# Shaping a minibinder against ribosomal protein uS7

The target is small ribosomal subunit protein uS7 from Rickettsia peacockii.

Target sequence: MSRRHAAEKRVILPDMKYNSILLSRFINNIMKEGKKALAEKIVYSAFNKIEKKHRVDPYQTFNNAMHNVKPHLEVTSVRVGGANYQVPTHVDERRGYALASRWIINAASKRSEKMMIDKLAEELFEASNNRGVAIKKKEDTHKMAEANKAFSHFSPKKMK

Starting binder sequence: SSEEAKERRARMTQREIMRAFAARRRARGAGSESEDDLYDDFREFLRDDLGFSDEDIERLVAELRRIGLGDLLAAADSLEEDERLYQ

A model of the two together, with the target as the first chain:
Amino acid sequence: MSRRHAAEKRVILPDMKYNSILLSRFINNIMKEGKKALAEKIVYSAFNKIEKKHRVDPYQTFNNAMHNVKPHLEVTSVRVGGANYQVPTHVDERRGYALASRWIINAASKRSEKMMIDKLAEELFEASNNRGVAIKKKEDTHKMAEANKAFSHFSPKKMK
Amino acid sequence: SSEEAKERRARMTQREIMRAFAARRRARGAGSESEDDLYDDFREFLRDDLGFSDEDIERLVAELRRIGLGDLLAAADSLEEDERLYQ
């Protein structure tokens, strides 16, 4: 059963400070090698940095960042008859937030600040204002999906 | 030949088309031209390398102007870099 994850639904507990499932999933995405306490410390310390440095509500900043980075469209590959086709695909809410989490964390890790706490704080603040590398990733993903729609008129069937 | 170009484009994804265009531009030394020059290069690529008809070229270009061809090229490079780190 554990070898087929689709047959077992995981229960996600909300985070301990804000009772948020979304934040709990975000913390899990930061976690490495099962070190949940360290991931929690990183996130809550980054929230304190946001509040002190930018003088804004860090939880609201996090929610705004996640909403802003969340995509609604992406390109996926579909295999038909041994050939691969790229198609624009709607992104549901849960996958959208999973992608947003991944993009924010990856963008933060690439920042020039010294500590992960500072990197994450700045990326979240920037994303909440529709700026930063994670936002660019969302925008690029949407641009590729829109271009894919434009190319759809030239499918192999219709081009023959 | 034209038939070989049409067969090649039938096997290419949109991302592969954009990367082939970027590679062609680098090989020809293309750089800081105007946006209109960029679209003229793209029209030439679609016609000569991929065998698109003039009518299809103008339809595609019209759709891509809404997005921005330069931005699309940059986006294609960025997304490919992430996929290269897949494993």

All structures and binding effects here are computed, and only experiments could confirm them.

## Around target Phe154 and Met144

The first binder mutant, Phe52Tyr, probably makes no real difference to predicted affinity. This loop residue rests against target Phe154 with either ring, and tyrosine also reaches target Met159. Adding a hydroxyl preserves the aromatic surface, which may explain the tolerance. The starting design is kept.

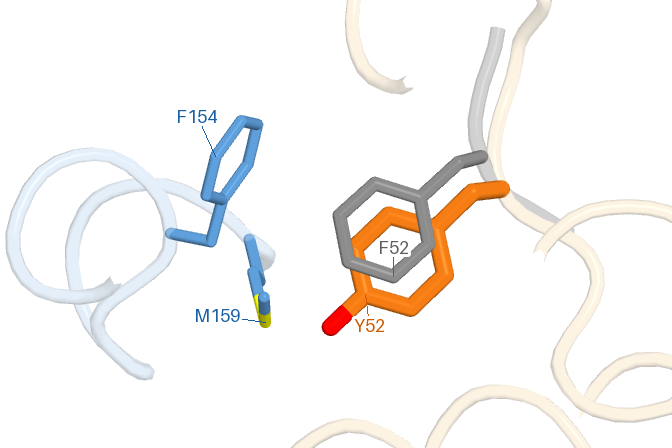
Phe52Tyr beside target Phe154 and Met159, with the old side chain gray, the new one orange and target residues blue. Each close-up shows one of several predicted models, with close polar atoms joined by dashes; the discussion ignores those that don't recur across predictions.

Ala5Ser/Glu33Thr/Leu72Phe seems to have lower predicted affinity than the starting design. Binder Ala5, in helix 1, and Glu33, in a loop, have no lasting target contacts, while Leu72 in helix 5 lies against target Met144 and Ala147. The mutant cannot be placed reliably on the target, so the cause stays unknown, and it is discarded.

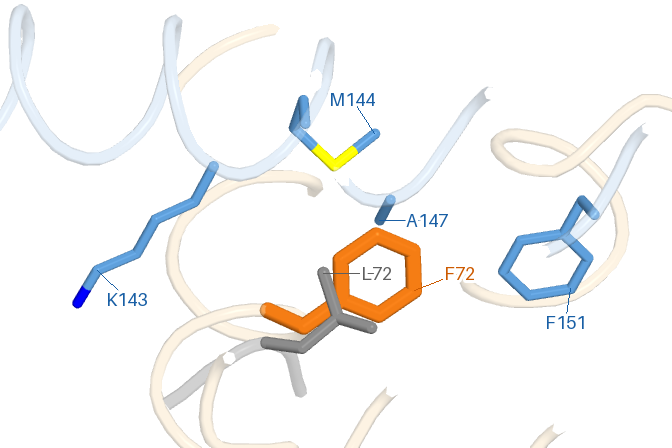
Leu72Phe among target Lys143, Met144, Ala147 and Phe151.

Arg9Gly, modelled against the target, shows about the same affinity. The helix 1 arginine has no regular target partner to lose, although the mutant's binding position is too uncertain to interpret. The starting design stands.

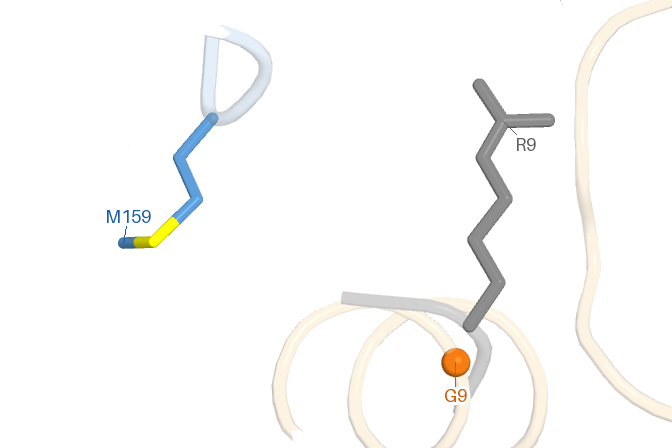
Arg9Gly near target Met159.

When Ala20Met/Ser34Ala/Ala76Phe is applied, binding is expected to strengthen. Binder positions 20, in helix 2, and 34, in a loop, make no sustained target contact before or after. In helix 5, Phe76 meets target Met144 as alanine does, but offers it a broader nonpolar face.

Elsewhere, binder Gln14 gains hydrogen bonds to target Gln86, Asn148 and the Met144 backbone, while binder Asp71 loses its salt bridge to target Lys143. No single mutation can take the credit, and all three are carried forward in the best design so far.

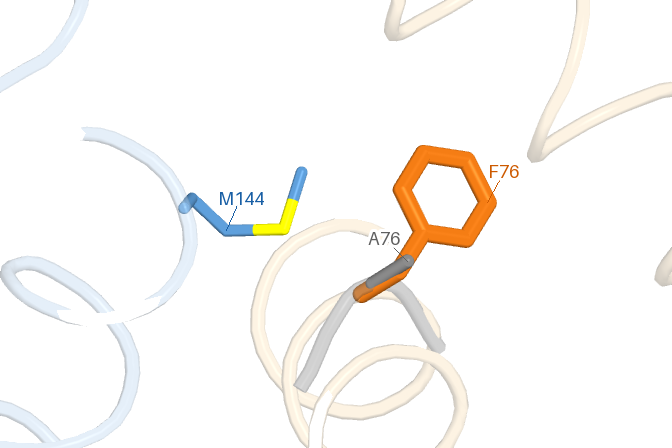
Ala76Phe beside target Met144.

## The start of helix 2 and the interface rim

For Arg9Gly/Gln14Pro, the predicted effect on binding is unfavorable. Glycine removes only a glancing contact with target Phe154. Proline, in helix 2, still touches target Asn148 and Phe151, but has neither a side-chain amide nor a backbone NH, and the hydrogen bonds of Gln14 disappear. The binder also shifts on the target, so those bonds may not be the cause. Neither mutation is kept.

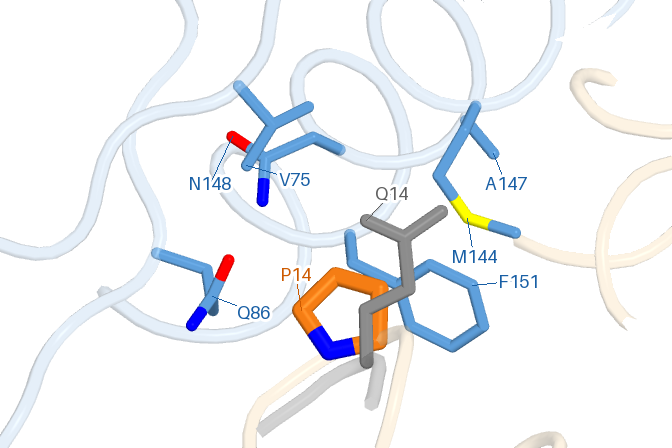
Gln14Pro with target Gln86, Met144, Asn148 and Phe151.

Phe52Tyr/Phe76Ala may well leave predicted affinity unchanged. Binder Tyr52 stays against target Phe154, and Ala76 still reaches target Met144. Since restoring alanine costs little here, the large ring at position 76 is unlikely to explain the earlier gain alone. The best design so far retains both phenylalanines.

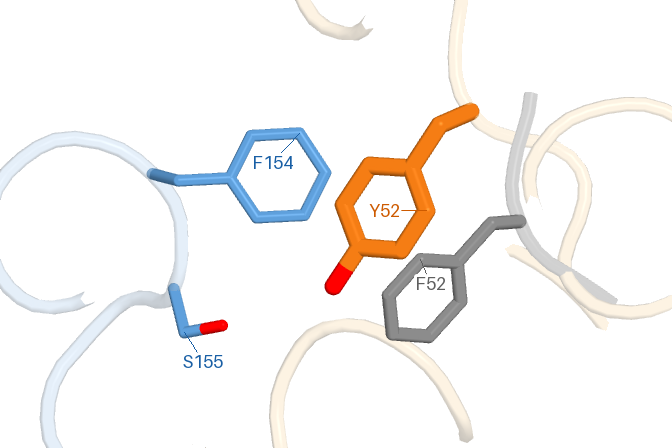
Phe52Tyr near target Phe154 and Ser155.

The likely reading of Arg11Phe/Asp56Trp is no real change in computed affinity. Position 11, in helix 1, trades its contact with target Pro156 for a faint one with target Tyr85. Tryptophan in helix 4 lies against target Phe154 as aspartate does, while binder Phe52 loses that contact. One aromatic partner may simply replace another, and the mutant is set aside.

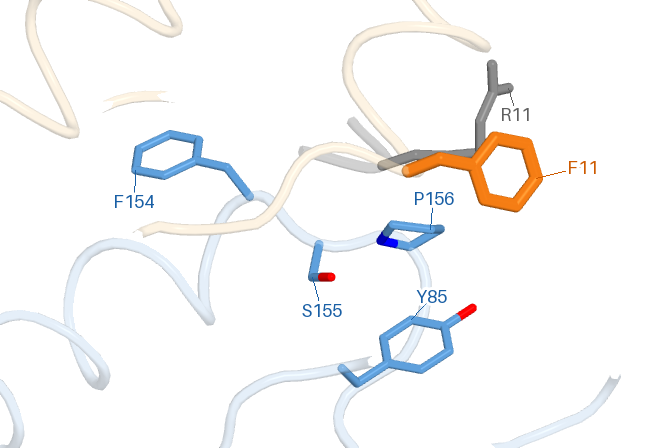
Arg11Phe with target Tyr85, Phe154, Ser155 and Pro156.

Gln14Pro/Gly51Ala appears to match the best design so far in predicted affinity. Proline again removes the hydrogen bonds of binder Gln14, and loop position 51 has no stable target contact in either form. Those bonds are therefore dispensable in this combination, and proline alone does not account for the loss with Arg9Gly/Gln14Pro. The pair is not adopted.

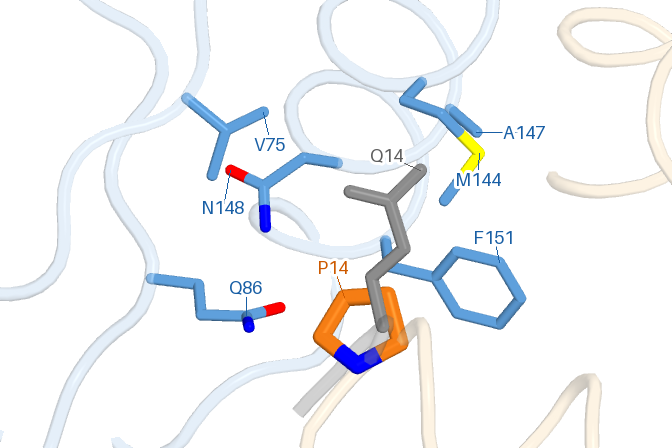
Gln14Pro among target Gln86, Met144, Ala147, Asn148 and Phe151.

Modelled with the target, Lys6Leu gives essentially no change in affinity. Unlike lysine, leucine at this helix 1 position settles against target Lys158, perhaps because it carries no repelling charge. Binder Thr13 and Gln14 meanwhile lose contacts with target Gln86, which may offset any benefit. The binder keeps Lys6.

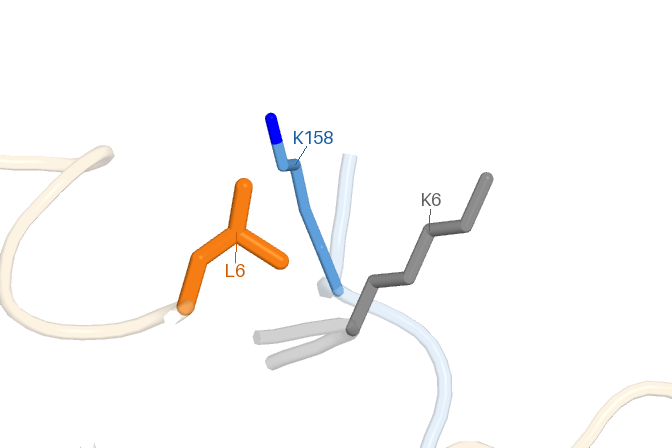
Lys6Leu beside target Lys158, with the old binder superimposed on the new pose.

## Helix 4 and its surroundings

With Thr13His/Ile67Leu, binding is expected to stay much the same. Loop residue 13 leaves target Gln86 and hydrogen-bonds to the backbone of target Asn84. In helix 4, leucine keeps the contact with target Ala147 and exchanges target Lys143 for Glu146, a modest adjustment that fits its similar size and nonpolar character. The best design so far is unchanged.

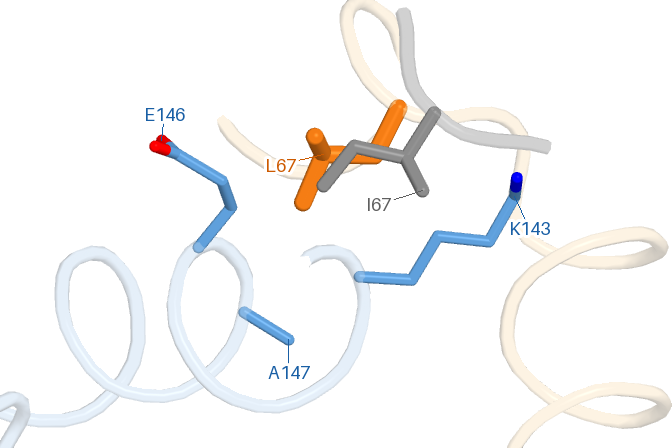
Ile67Leu with target Lys143, Glu146 and Ala147.

The prediction for Leu60Asp/Ile67Lys/Asp71Gln is strongly unfavorable to binding. Before mutation, binder Leu60 in helix 4 covers target Ala150, Phe151 and Phe154. Binder Ile67 meets target Lys143 and Ala147, and binder Asp71 in helix 5 touches that same lysine.

The mutant has no dependable placement and is rejected. Plausibly, burying charges against a nonpolar surface is costly, and the new lysine may repel target Lys143, but the three effects cannot be separated.

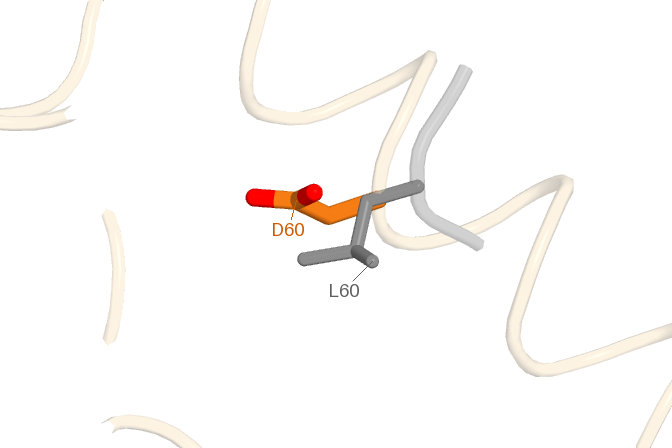
Leu60Asp, with the old binder superimposed on the new pose and no target residue near enough to draw.

Arg9Gly/Gly51Ala registers as a possible slight gain in predicted affinity. Neither new residue, in helix 1 or the loop, holds a target contact. Elsewhere, binder Gln14, Arg15 and Ala75 gain packing against target Ala147, Gln86 and Lys143, respectively, though the contacts do not clearly explain the result. Both mutations enter the best design so far.

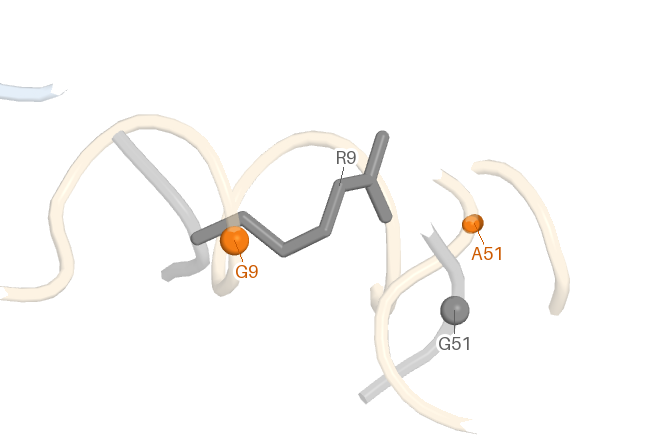
Arg9Gly and Gly51Ala, with no target residue near enough to draw.

## The contact faces of helices 2 and 5

Gln14Leu/Glu63Ile/Leu72Met probably brings a large loss in computed affinity. Leucine cannot reproduce the hydrogen bonds from binder Gln14 to target Asn148 and the Met144 backbone. The other mutations alter binder Glu63, in helix 4 against target Ala150, and binder Leu72, against target Met144 and Ala147. No reliable complex emerges, and because proline can be tolerated at position 14, lost hydrogen bonds are an incomplete explanation. The mutant is dropped.

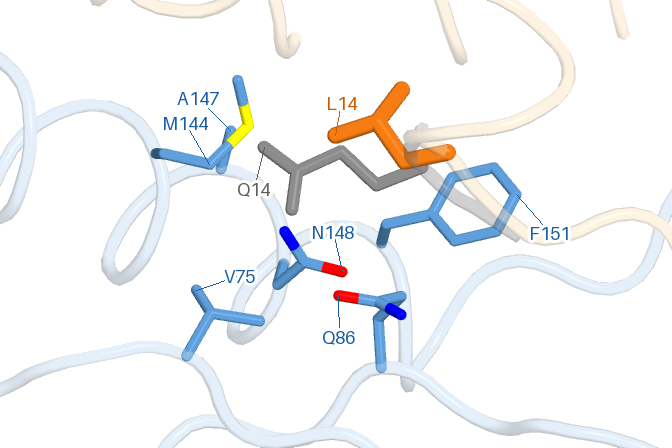
Gln14Leu with target Gln86, Met144, Ala147, Asn148 and Phe151.

Arg15Ser appears to have higher predicted affinity than the best design so far. In helix 2, arginine leans on target Gln86 and forms a backbone hydrogen bond to it. Serine preserves that bond and adds one through its hydroxyl, suggesting that a short polar group suits the glutamine better than a long charged one. This single mutation is carried forward.

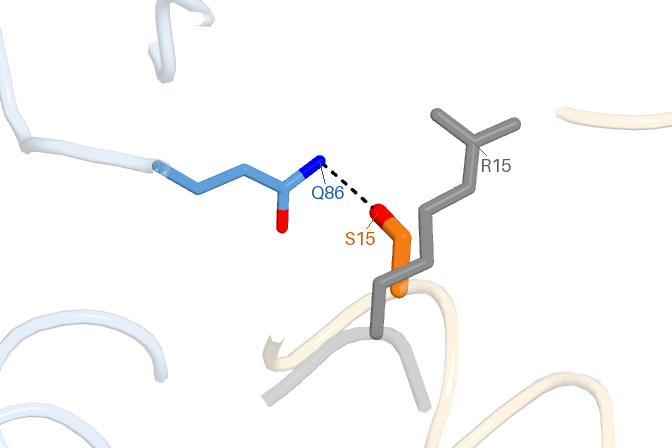
Arg15Ser beside target Gln86.

After Asp71Trp/Ala75Asn, modelled binding should remain about level. In helix 5, Asp71 only grazes target Lys143, whereas tryptophan spreads over target Asp140, Lys143 and Met144. Asparagine gives up alanine's contacts with target Asp140 and Lys143 and just brushes Met144. The binder shifts, and the extra packing brings no evident net benefit, so neither mutation is kept.

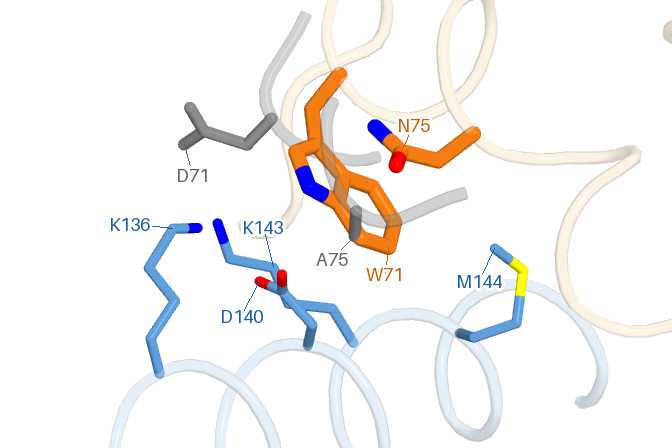
Asp71Trp and Ala75Asn with target Lys136, Asp140, Lys143 and Met144.

For Ala10Leu/Leu72Phe/Ala75Ser, the predicted effect on binding is neutral. Position 10, in helix 1, moves from skimming target Ser155 and Pro156 to touching target Met159. Binder Phe72 keeps target Met144 and Ala147 and adds Phe151, while binder Ser75 hydrogen-bonds to target Asp140 but leaves Lys143. A ring can evidently fit at position 72, so bulk alone is a poor explanation for the loss with Ala5Ser/Glu33Thr/Leu72Phe. These mutations are not retained.

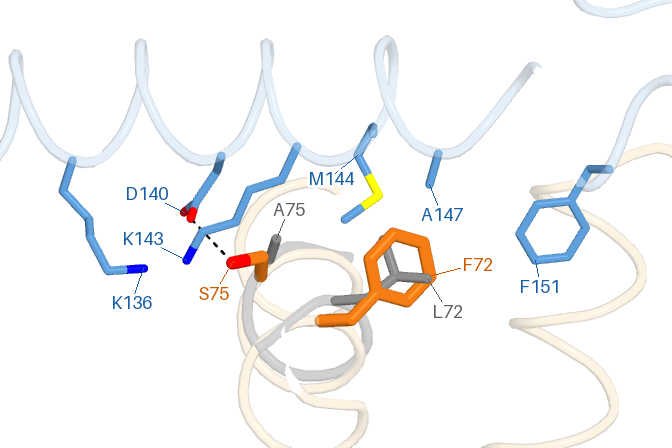
Leu72Phe and Ala75Ser with target Asp140, Lys143, Met144, Ala147 and Phe151.

## The interface as a whole

The overall best design is Arg9Gly/Arg15Ser/Ala20Met/Ser34Ala/Gly51Ala/Ala76Phe. It is predicted to bind far better than the starting design, with moderate confidence in its modelled interface.

Final binder sequence: SSEEAKERGARMTQSEIMRMFAARRRARGAGSEAEDDLYDDFREFLRDDLAFSDEDIERLVAELRRIGLGDLLAAFDSLEEDERLYQ

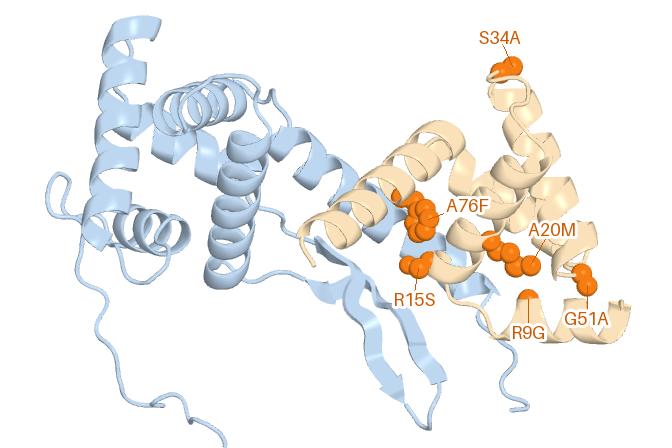
The final complex, with the target pale blue, the binder pale orange and side chains that differ from the start as orange spheres.

The predictions favor a nonpolar binder face against target Met144, Ala147, Ala150, Phe151 and Phe154. Binder Leu60, Leu64 and Ile67 supply it from helix 4, joined by Ile17 from helix 2 and Leu72, Phe76 and Leu79 from helix 5. In the combinations tried, leucine at 67, phenylalanine at 72 and alanine at 76 are also tolerated.

Around that face, the favored design uses polar side chains. Binder Ser15 hydrogen-bonds to target Gln86 and is the only gain traced to one mutation. Binder Gln14 bonds to target Asn148 and the Met144 backbone, and binder Asp82 forms salt bridges with target Lys110 and Lys137.

The predictions argue against introducing charges at binder positions 60 and 67 together, and for keeping Gln14, since no mutant replacing it improves. Mutants with tryptophan at binder position 56 or 71 show no predicted advantage, so a larger side chain at the rim is not in itself an improvement.